The site on this DUF4404 family protein from Alphaproteobacteria posed a problem of mixed chemistry. Its largely helical surface placed nonpolar side chains beside acidic, basic and amide groups, and covering a polar group is costly unless a partner replaces the water it loses.

Target sequence: MDRIELLAAINLLAQRLDHQPDDLHEVHFKVKELLDELRATGMPLPDDLVEFEKKLDQRVEGEPE

Starting antibody Fv: VH: QVQLVQSGAEVKKPGASVKVSCKASGYTFSKYPVHWVRQAPGQGLEWMGYILAEFDMIKYNEKFKGKATMTSDTSASTAYMELSSLRSDDTAVYYCARSQFILGSLDYWGQGTTVTVSS VL: DIVMTQSPSTLSASVGDRVTITCKASQSIDLALAWYQQKPGKAPKLLISDASTLQSGVPSRFSGSGSGTEFTLTISSLQPDDFATYFCQQKFDKPLTFGQGTKLEIK

Predicted structure:
């Protein structure tokens, strides 16, 4: 999966929370998998995606159950 | 349909400040970054930064730190940009624009707000 | 900062011509390039994202190609509506930067 395909998949997952907010943990898991795939390509992650990952992590930690 | 509508033209004296608004409609405002781009008369485009309200993410072009302050009001679906300590070389058209995500292209633009700084 | 350099700065052409505008990046930006059209007194309009993906509603006579450091925008058969200024923009790294623009004028 190339960089554009990975970025498009992350965008679709972020938009999924707009329609299905109860999917937070599933979306979080899938975003982490795609970011790990981007990291595995050896290309540096943009700071924006790293900050987005942190913000998503914080939202998951703040949600009971 | 996605639409961004900006506040009207402003004429200011050096040393003043100005706050430009960008009201969004046709989509969930907080889910999409709003960028600010300026265009000085007869010149190209300069990216100033973006705000992504849902995640409290604000990123500035370093050139505009201390000059520009970006904020938003999600309940009003409105992004704001304030320019402080205005100088004549701040005279430009200021655009807001949306991207689909952090690394998206600028797919929808406001009509622009002309800010004129003159003594 | 990633510097984007467009050529030519001004291009004169006739309706029906095939025109090509080039954008060079000071470092590799992979496919992270967009093309915009701007008419006088108007906001820019997105034409192409990710080097070659045509935005919805943009005529198919517009195409983009390239990767890494060199990119082209092609208009296959120039129409009267296409006389405008064109900007490339990299979205690989902050600050996001634009080329200086190419003004496409009627001959």
């Amino acid at each position: 999966m190339d960089r554009i395909e990975l970025l498009a998949a992350i965008n679709l997952l972020a938009q999924r929370l707009d329609h299905q907010p109860d999917d937070l943990h599933e979306v979080h898991f899938k975003v982490k998998e795609l970011l790990d795939e981007l990291r595995a390509t050896g290309m540096p992650l943009p700071d924006d995606l790293v900050e987005f990952e942190k913000k998503l992590d914080q939202r998951v930690e703040g949600e009971p159950e | 349909q996605v639409q961004l509508v900006q506040s009207g033209a402003e004429v200011k004296k050096p040393g003043a400040s100005v706050k430009v608004s960008c009201k969004a409609s046709g989509y969930t405002f907080s889910k999409y970054p709003v960028h600010w781009v300026r265009q000085a008369p007869g010149q190209g485009l300069e990216w100033m930064g973006y705000i992504l309200a849902e995640f409290d993410m604000i990123k500035y072009n370093e050139k505009f730190k201390g000059k520009a302050t970006m904020t938003s009001d999600t309940s009003a679906s409105t992004a704001y940009m304030e320019l402080s300590s205005l100088r004549s070389d701040d005279t430009a058209v200021y655009y807001c624009a949306r991207s689909q995500f952090i690394l998206g292209s600028l797919d929808y633009w406001g009509q622009g707000t002309t800010v004129t700084v003159s003594s | 900062d990633i510097v984007m350099t467009q050529s030519p700065s001004t291009l004169s052409a006739s309706v029906g011509d095939r025109v090509t505008i080039t954008c060079k990046a000071s470092q590799s930006i992979d496919l992270a390039l967009a093309w915009y059209q701007q008419k006088p007194g108007k906001a820019p309009k997105l034409l192409i994202s990710d080097a070659s993906t045509l935005q919805s509603g943009v005529p198919s006579r517009f195409s983009g190609s390239g990767s890494g450091t060199e990119f082209t925008l092609t208009i296959s058969s120039l129409q009267p509506d296409d006389f405008a200024t064109y900007f490339c923009q990299q979205k690989f790294d902050k600050p996001l930067t634009f080329g200086q623009g190419t003004k496409l004028e009627i001959k």

All structures and outcomes described here were computed, and none was measured in an experiment. Residues are numbered sequentially along each chain, not by an antibody convention. Each design was built from and compared with the incumbent, the best design up to that point.

## Design 1

The first swap was E to K at heavy-chain position 54, where the glutamate formed a salt bridge with target R59. For this variant, the predicted strength of binding shrank. No reliable complex emerged. In this setting, the lysine probably could not make up for the lost charge pair.

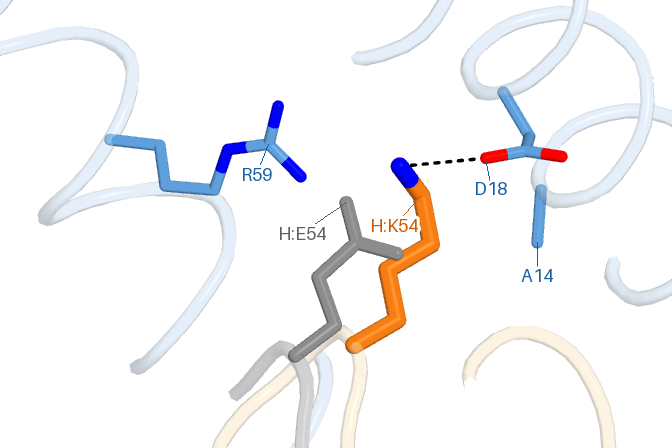
E to K at heavy-chain position 54, with the old side chain gray, the new one orange, and target A14, D18 and R59 blue. Throughout, dashed lines are the polar contacts of just the one model drawn; only those that persist from model to model count as bonds in the text.

## Design 2

Three swaps came together: Y to Q at heavy-chain position 32, M to L at heavy-chain position 57, and D to W at light-chain position 30. The methionine lay against target D48, E51, F52 and K55, whereas the tyrosine only grazed target Q15, and the aspartate target R3 and M43. With these swaps, modelled binding weakened. The binding geometry was uncertain, and no single swap could be blamed.

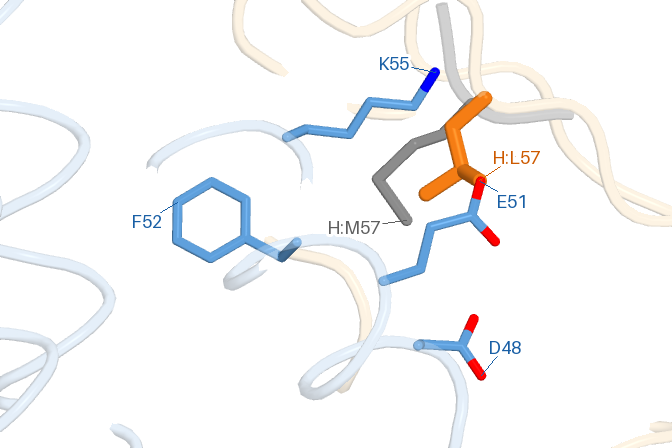
M to L at heavy-chain position 57, overlaid on the incumbent's pose, with target D48, E51, F52 and K55.

## Design 3

L to V at light-chain position 31 shortened a side chain that rested on target I4. The variant's affinity was estimated to be close to that of the incumbent. Valine still reached I4, suggesting that either aliphatic residue could serve. The swap was not kept.

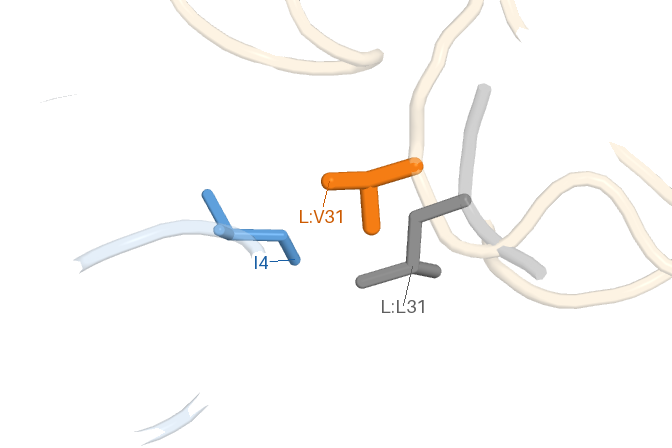
L to V at light-chain position 31, beside target I4.

## Design 4

M to I at heavy-chain position 57 replaced the residue spanning target D48, E51, F52 and K55. For this variant, the computed strength of binding fell. The Fv could not be placed with confidence. Flexible, unbranched methionine may have followed the helix surface more closely than β-branched isoleucine could.

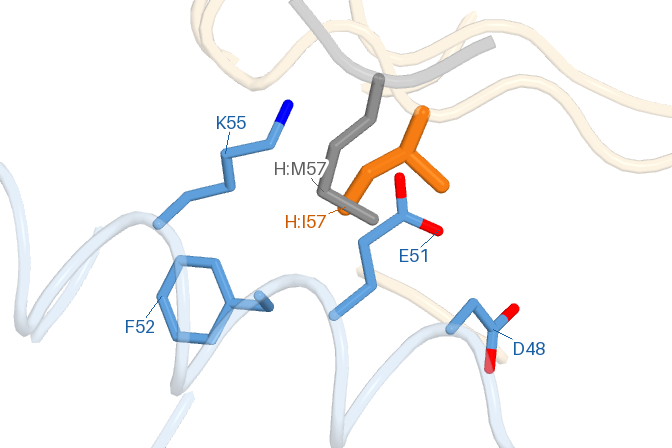
M to I at heavy-chain position 57, with target D48, E51, F52 and K55.

## Design 5

I to N at heavy-chain position 102 put an amide where isoleucine had contacted target D48 and F52. With this swap, binding was predicted to weaken. The new contacts could not be assigned, but asparagine was presumably a poor substitute for hydrocarbon beside the F52 ring.

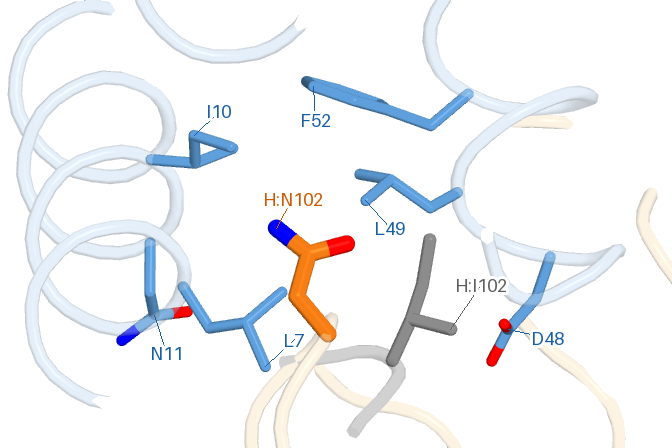
I to N at heavy-chain position 102, among target L7, I10, D48, L49 and F52.

## Design 6

L to K at heavy-chain position 103 altered a residue nestled against target L7, P46 and L49. The variant's affinity was estimated to be lower than that of the incumbent. No dependable arrangement was obtained. A likely cause was the cost of burying a charge among nonpolar side chains.

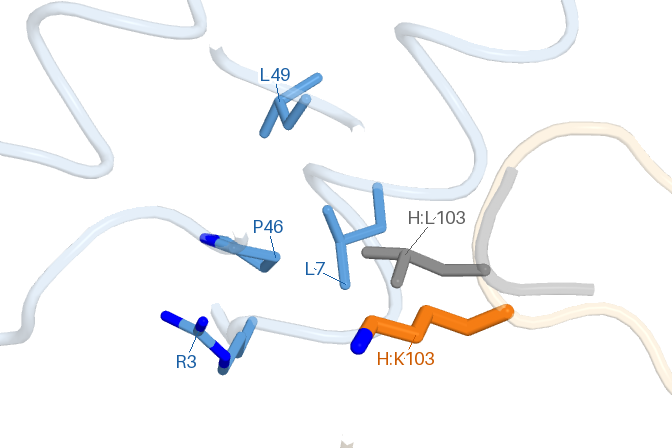
L to K at heavy-chain position 103, with target R3, L7, P46 and L49.

## Design 7

This design combined F to M at heavy-chain position 101, D to Y at light-chain position 30, and K to R at light-chain position 94. On the target, the phenylalanine covered I10, N11, A14 and F52, the aspartate brushed R3 and M43, and the lysine formed a salt bridge with D48. For this variant, the expected strength of binding declined. The model gave no clear binding mode, and the three effects could not be separated.

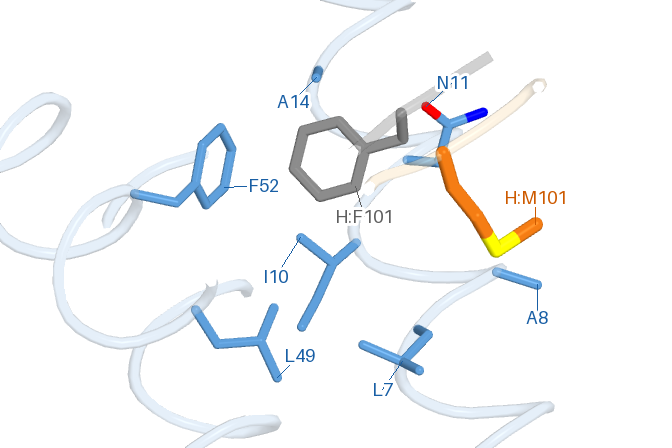
F to M at heavy-chain position 101, with target I10, N11, A14 and F52.

## Design 8

F to Y at heavy-chain position 101 added a hydroxyl to the ring touching target I10, N11, A14 and F52. With this swap, predicted binding held steady. Tyrosine retained only the N11 contact, while heavy-chain I102 gained one with target L49, perhaps in compensation. The starting design remained the incumbent.

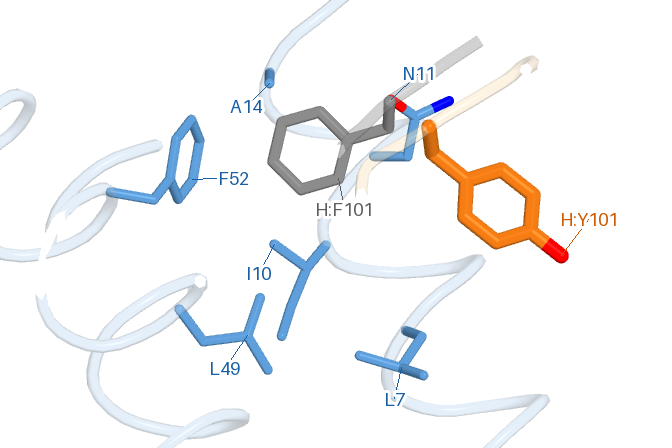
F to Y at heavy-chain position 101, near target I10, N11, A14, L49 and F52.

## Design 9

The heavy chain received T to K at position 28, Q to E at position 100, and I to L at position 102. The threonine had only skimmed target D18, and the glutamine target N11 and Q15, while the isoleucine sat against target D48 and F52. The variant's affinity was estimated to be higher than that of the incumbent.

Heavy-chain K28 formed a salt bridge with target D18, heavy-chain E100 hydrogen-bonded to target N11, and heavy-chain L102 met target I10 and L49. Light-chain F92 lost its contact with target R3. Both the polar pairings and the aliphatic packing could have helped, although no swap was tested alone. All three were carried forward.

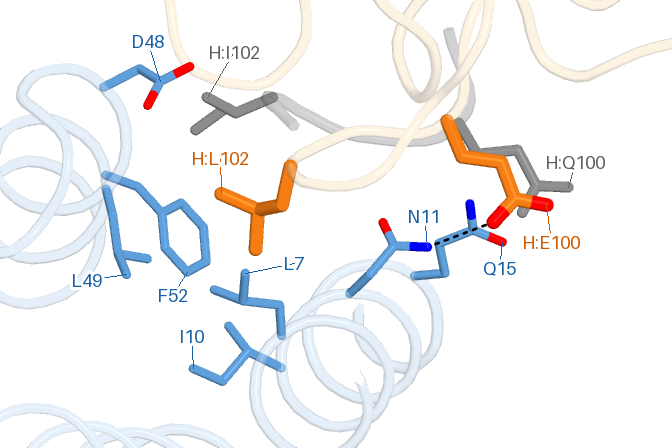
I to L at heavy-chain position 102 and Q to E at heavy-chain position 100, with target I10, N11, Q15, L49 and F52.

## Design 10

The heavy-chain swaps were D to W at position 56, K to H at position 59, and L to F at position 103. In the incumbent, the aspartate lightly touched target E51 and K55, the lysine formed a salt bridge with target D47, and the leucine contacted target L7. For this variant, the modelled strength of binding dropped. Its placement was unreliable, leaving the loss of the lysine's charge and crowding by the larger rings as possible causes.

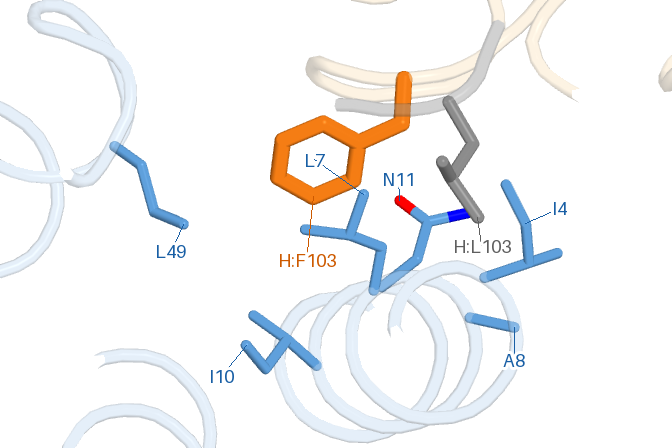
L to F at heavy-chain position 103, among target I4, L7, A8 and L49.

## Design 11

G to H at heavy-chain position 104 added a side chain where glycine had made no consistent contact with the target. With this swap, predicted binding improved greatly. The histidine hydrogen-bonded to target D48, heavy-chain K59 and F101 also closed against D48, and light-chain F92 regained target R3. The imidazole probably supplied a partner for the carboxylate and helped seat the surrounding loops. This design became the incumbent.

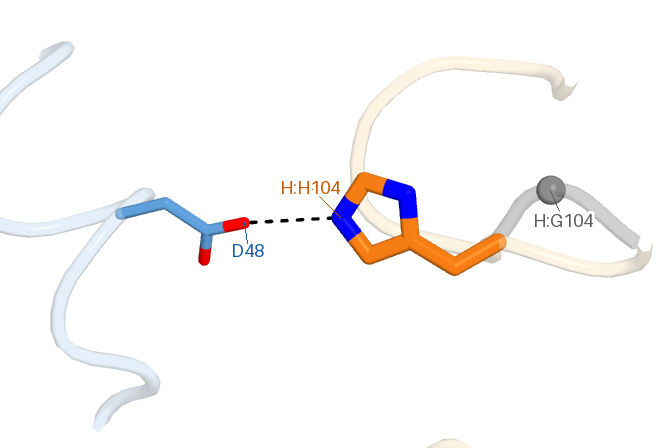
G to H at heavy-chain position 104, beside target D48.

## Design 12

L to I at heavy-chain position 103 moved the branch point of a side chain that now touched target L7 and A8. The variant's affinity was estimated to fall below that of the incumbent. Isoleucine kept both contacts, and heavy-chain F55 gained target L17. However, heavy-chain K28 no longer packed against target D18, and heavy-chain K31 lost a hydrogen bond to the backbone of target A14. The local contacts did not explain the result, although the altered branching may have shifted the Fv.

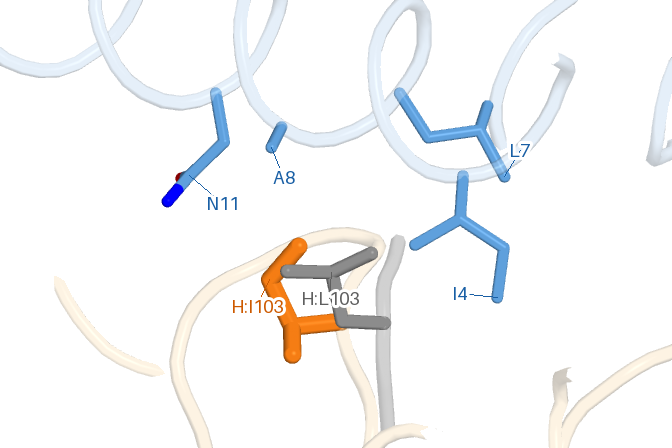
L to I at heavy-chain position 103, with target I4, L7, A8 and N11.

## Design 13

E to K at heavy-chain position 54 was applied to the current incumbent, in which the glutamate held target R59 through a salt bridge and a backbone hydrogen bond. For this variant, the predicted strength of binding grew, and the swap was retained.

The lysine kept its backbone bond to R59 and added hydrogen bonds to the backbone of target A14 and Q15. Heavy-chain F55 gained target A14 and L17, while heavy-chain K28 lost its hold on target D18 and heavy-chain K31 its bond to target A14. The ammonium group plausibly suited the exposed carbonyls near the end of the helix. Because the same swap had fared worse in design 1, the intervening changes may have brought those carbonyls within reach.

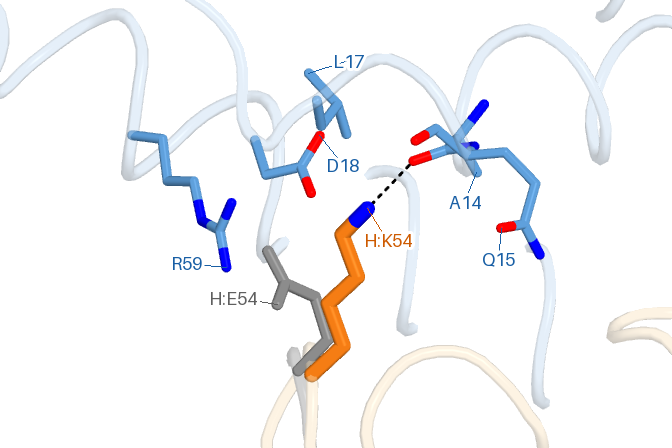
E to K at heavy-chain position 54, with target A14, Q15, L17, D18 and R59.

## Design 14

Three heavy-chain swaps were combined: K to R at position 54, M to R at position 57, and L to M at position 103. On the target, the lysine hydrogen-bonded to A14, Q15 and R59, the methionine spanned D48, E51, F52 and K55, and the leucine met L7 and A8. With these swaps, computed binding weakened sharply. No trustworthy complex resulted. Either arginine may have fitted poorly, but the change at position 103 could also have contributed.

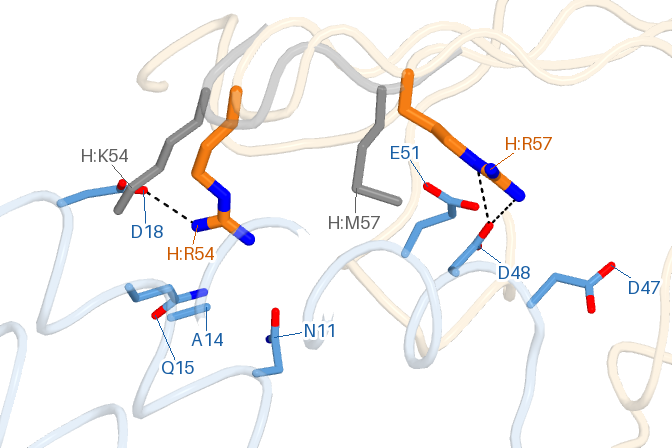
K to R at heavy-chain position 54 and M to R at heavy-chain position 57, with target A14, Q15, D48 and E51.

## Design 15

L to G at heavy-chain position 102 removed the side chain lying among target L7, I10 and L49. The variant's affinity was estimated to be far lower than that of the incumbent. Its interface could not be modelled reliably. Glycine probably left the nonpolar patch uncovered and made the loop more flexible.

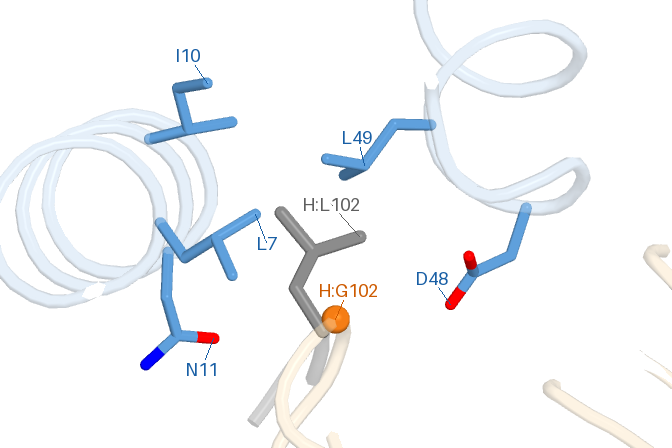
L to G at heavy-chain position 102, with target L7, I10, N11, D48 and L49.

## Design 16

D to W at light-chain position 30 replaced a residue that leaned on target M43. For this variant, the predicted strength of binding shrank greatly. Tryptophan still touched M43, so the contacts did not account for the loss. Its bulk, or the removal of a negative charge near target R3, may have been responsible.

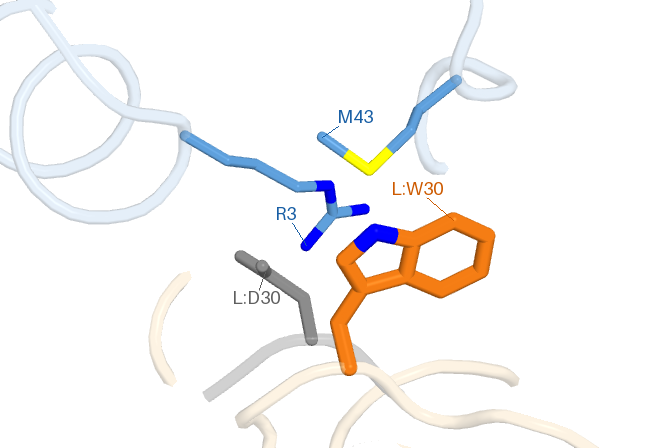
D to W at light-chain position 30, beside target R3 and M43.

## Final design and preferences of the site

Design 13 was the best overall and was predicted to bind far more strongly than the starting Fv, with a confidently modelled interface. It carried five heavy-chain swaps: T to K at position 28, E to K at 54, Q to E at 100, I to L at 102, and G to H at 104.

Final sequence: VH: QVQLVQSGAEVKKPGASVKVSCKASGYKFSKYPVHWVRQAPGQGLEWMGYILAKFDMIKYNEKFKGKATMTSDTSASTAYMELSSLRSDDTAVYYCARSEFLLHSLDYWGQGTTVTVSS VL: DIVMTQSPSTLSASVGDRVTITCKASQSIDLALAWYQQKPGKAPKLLISDASTLQSGVPSRFSGSGSGTEFTLTISSLQPDDFATYFCQQKFDKPLTFGQGTKLEIK

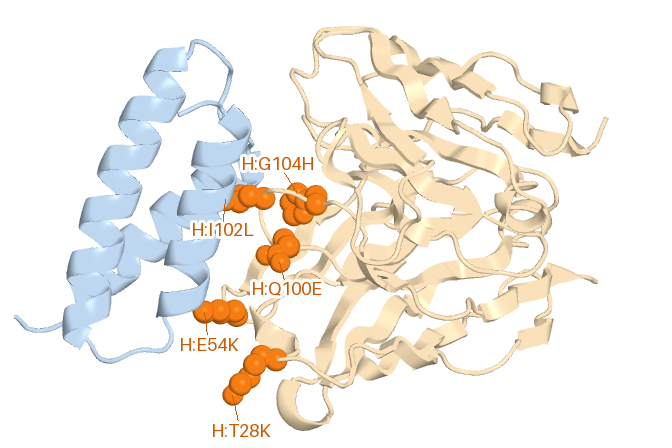
The final complex, with the target pale blue, the binder pale orange, and side chains differing from the start as orange spheres.

The predictions favored a nonpolar center supplied mainly by the heavy chain. Its leucines at positions 102 and 103 covered target L7, A8, I10 and L49, while its F55, M57 and F101 converged on target F52. Tyrosine at heavy-chain position 101 and valine at light-chain position 31 were tolerated in the starting design.

Around this center, the models favored matched polar groups. Target D48 was engaged by heavy-chain H104 and Y50 and light-chain K94, and target D47 and E51 by heavy-chain K59. Heavy-chain E100 met target N11, and heavy-chain K54 bonded to the target backbone, although that lysine helped only with the other four swaps present.

The predictions argued against asparagine or glycine at heavy-chain position 102, lysine at heavy-chain position 103, and tryptophan at light-chain position 30. Even isoleucine was disfavored at heavy-chain positions 57 and 103, suggesting that this surface required a particular side-chain shape as well as hydrophobicity.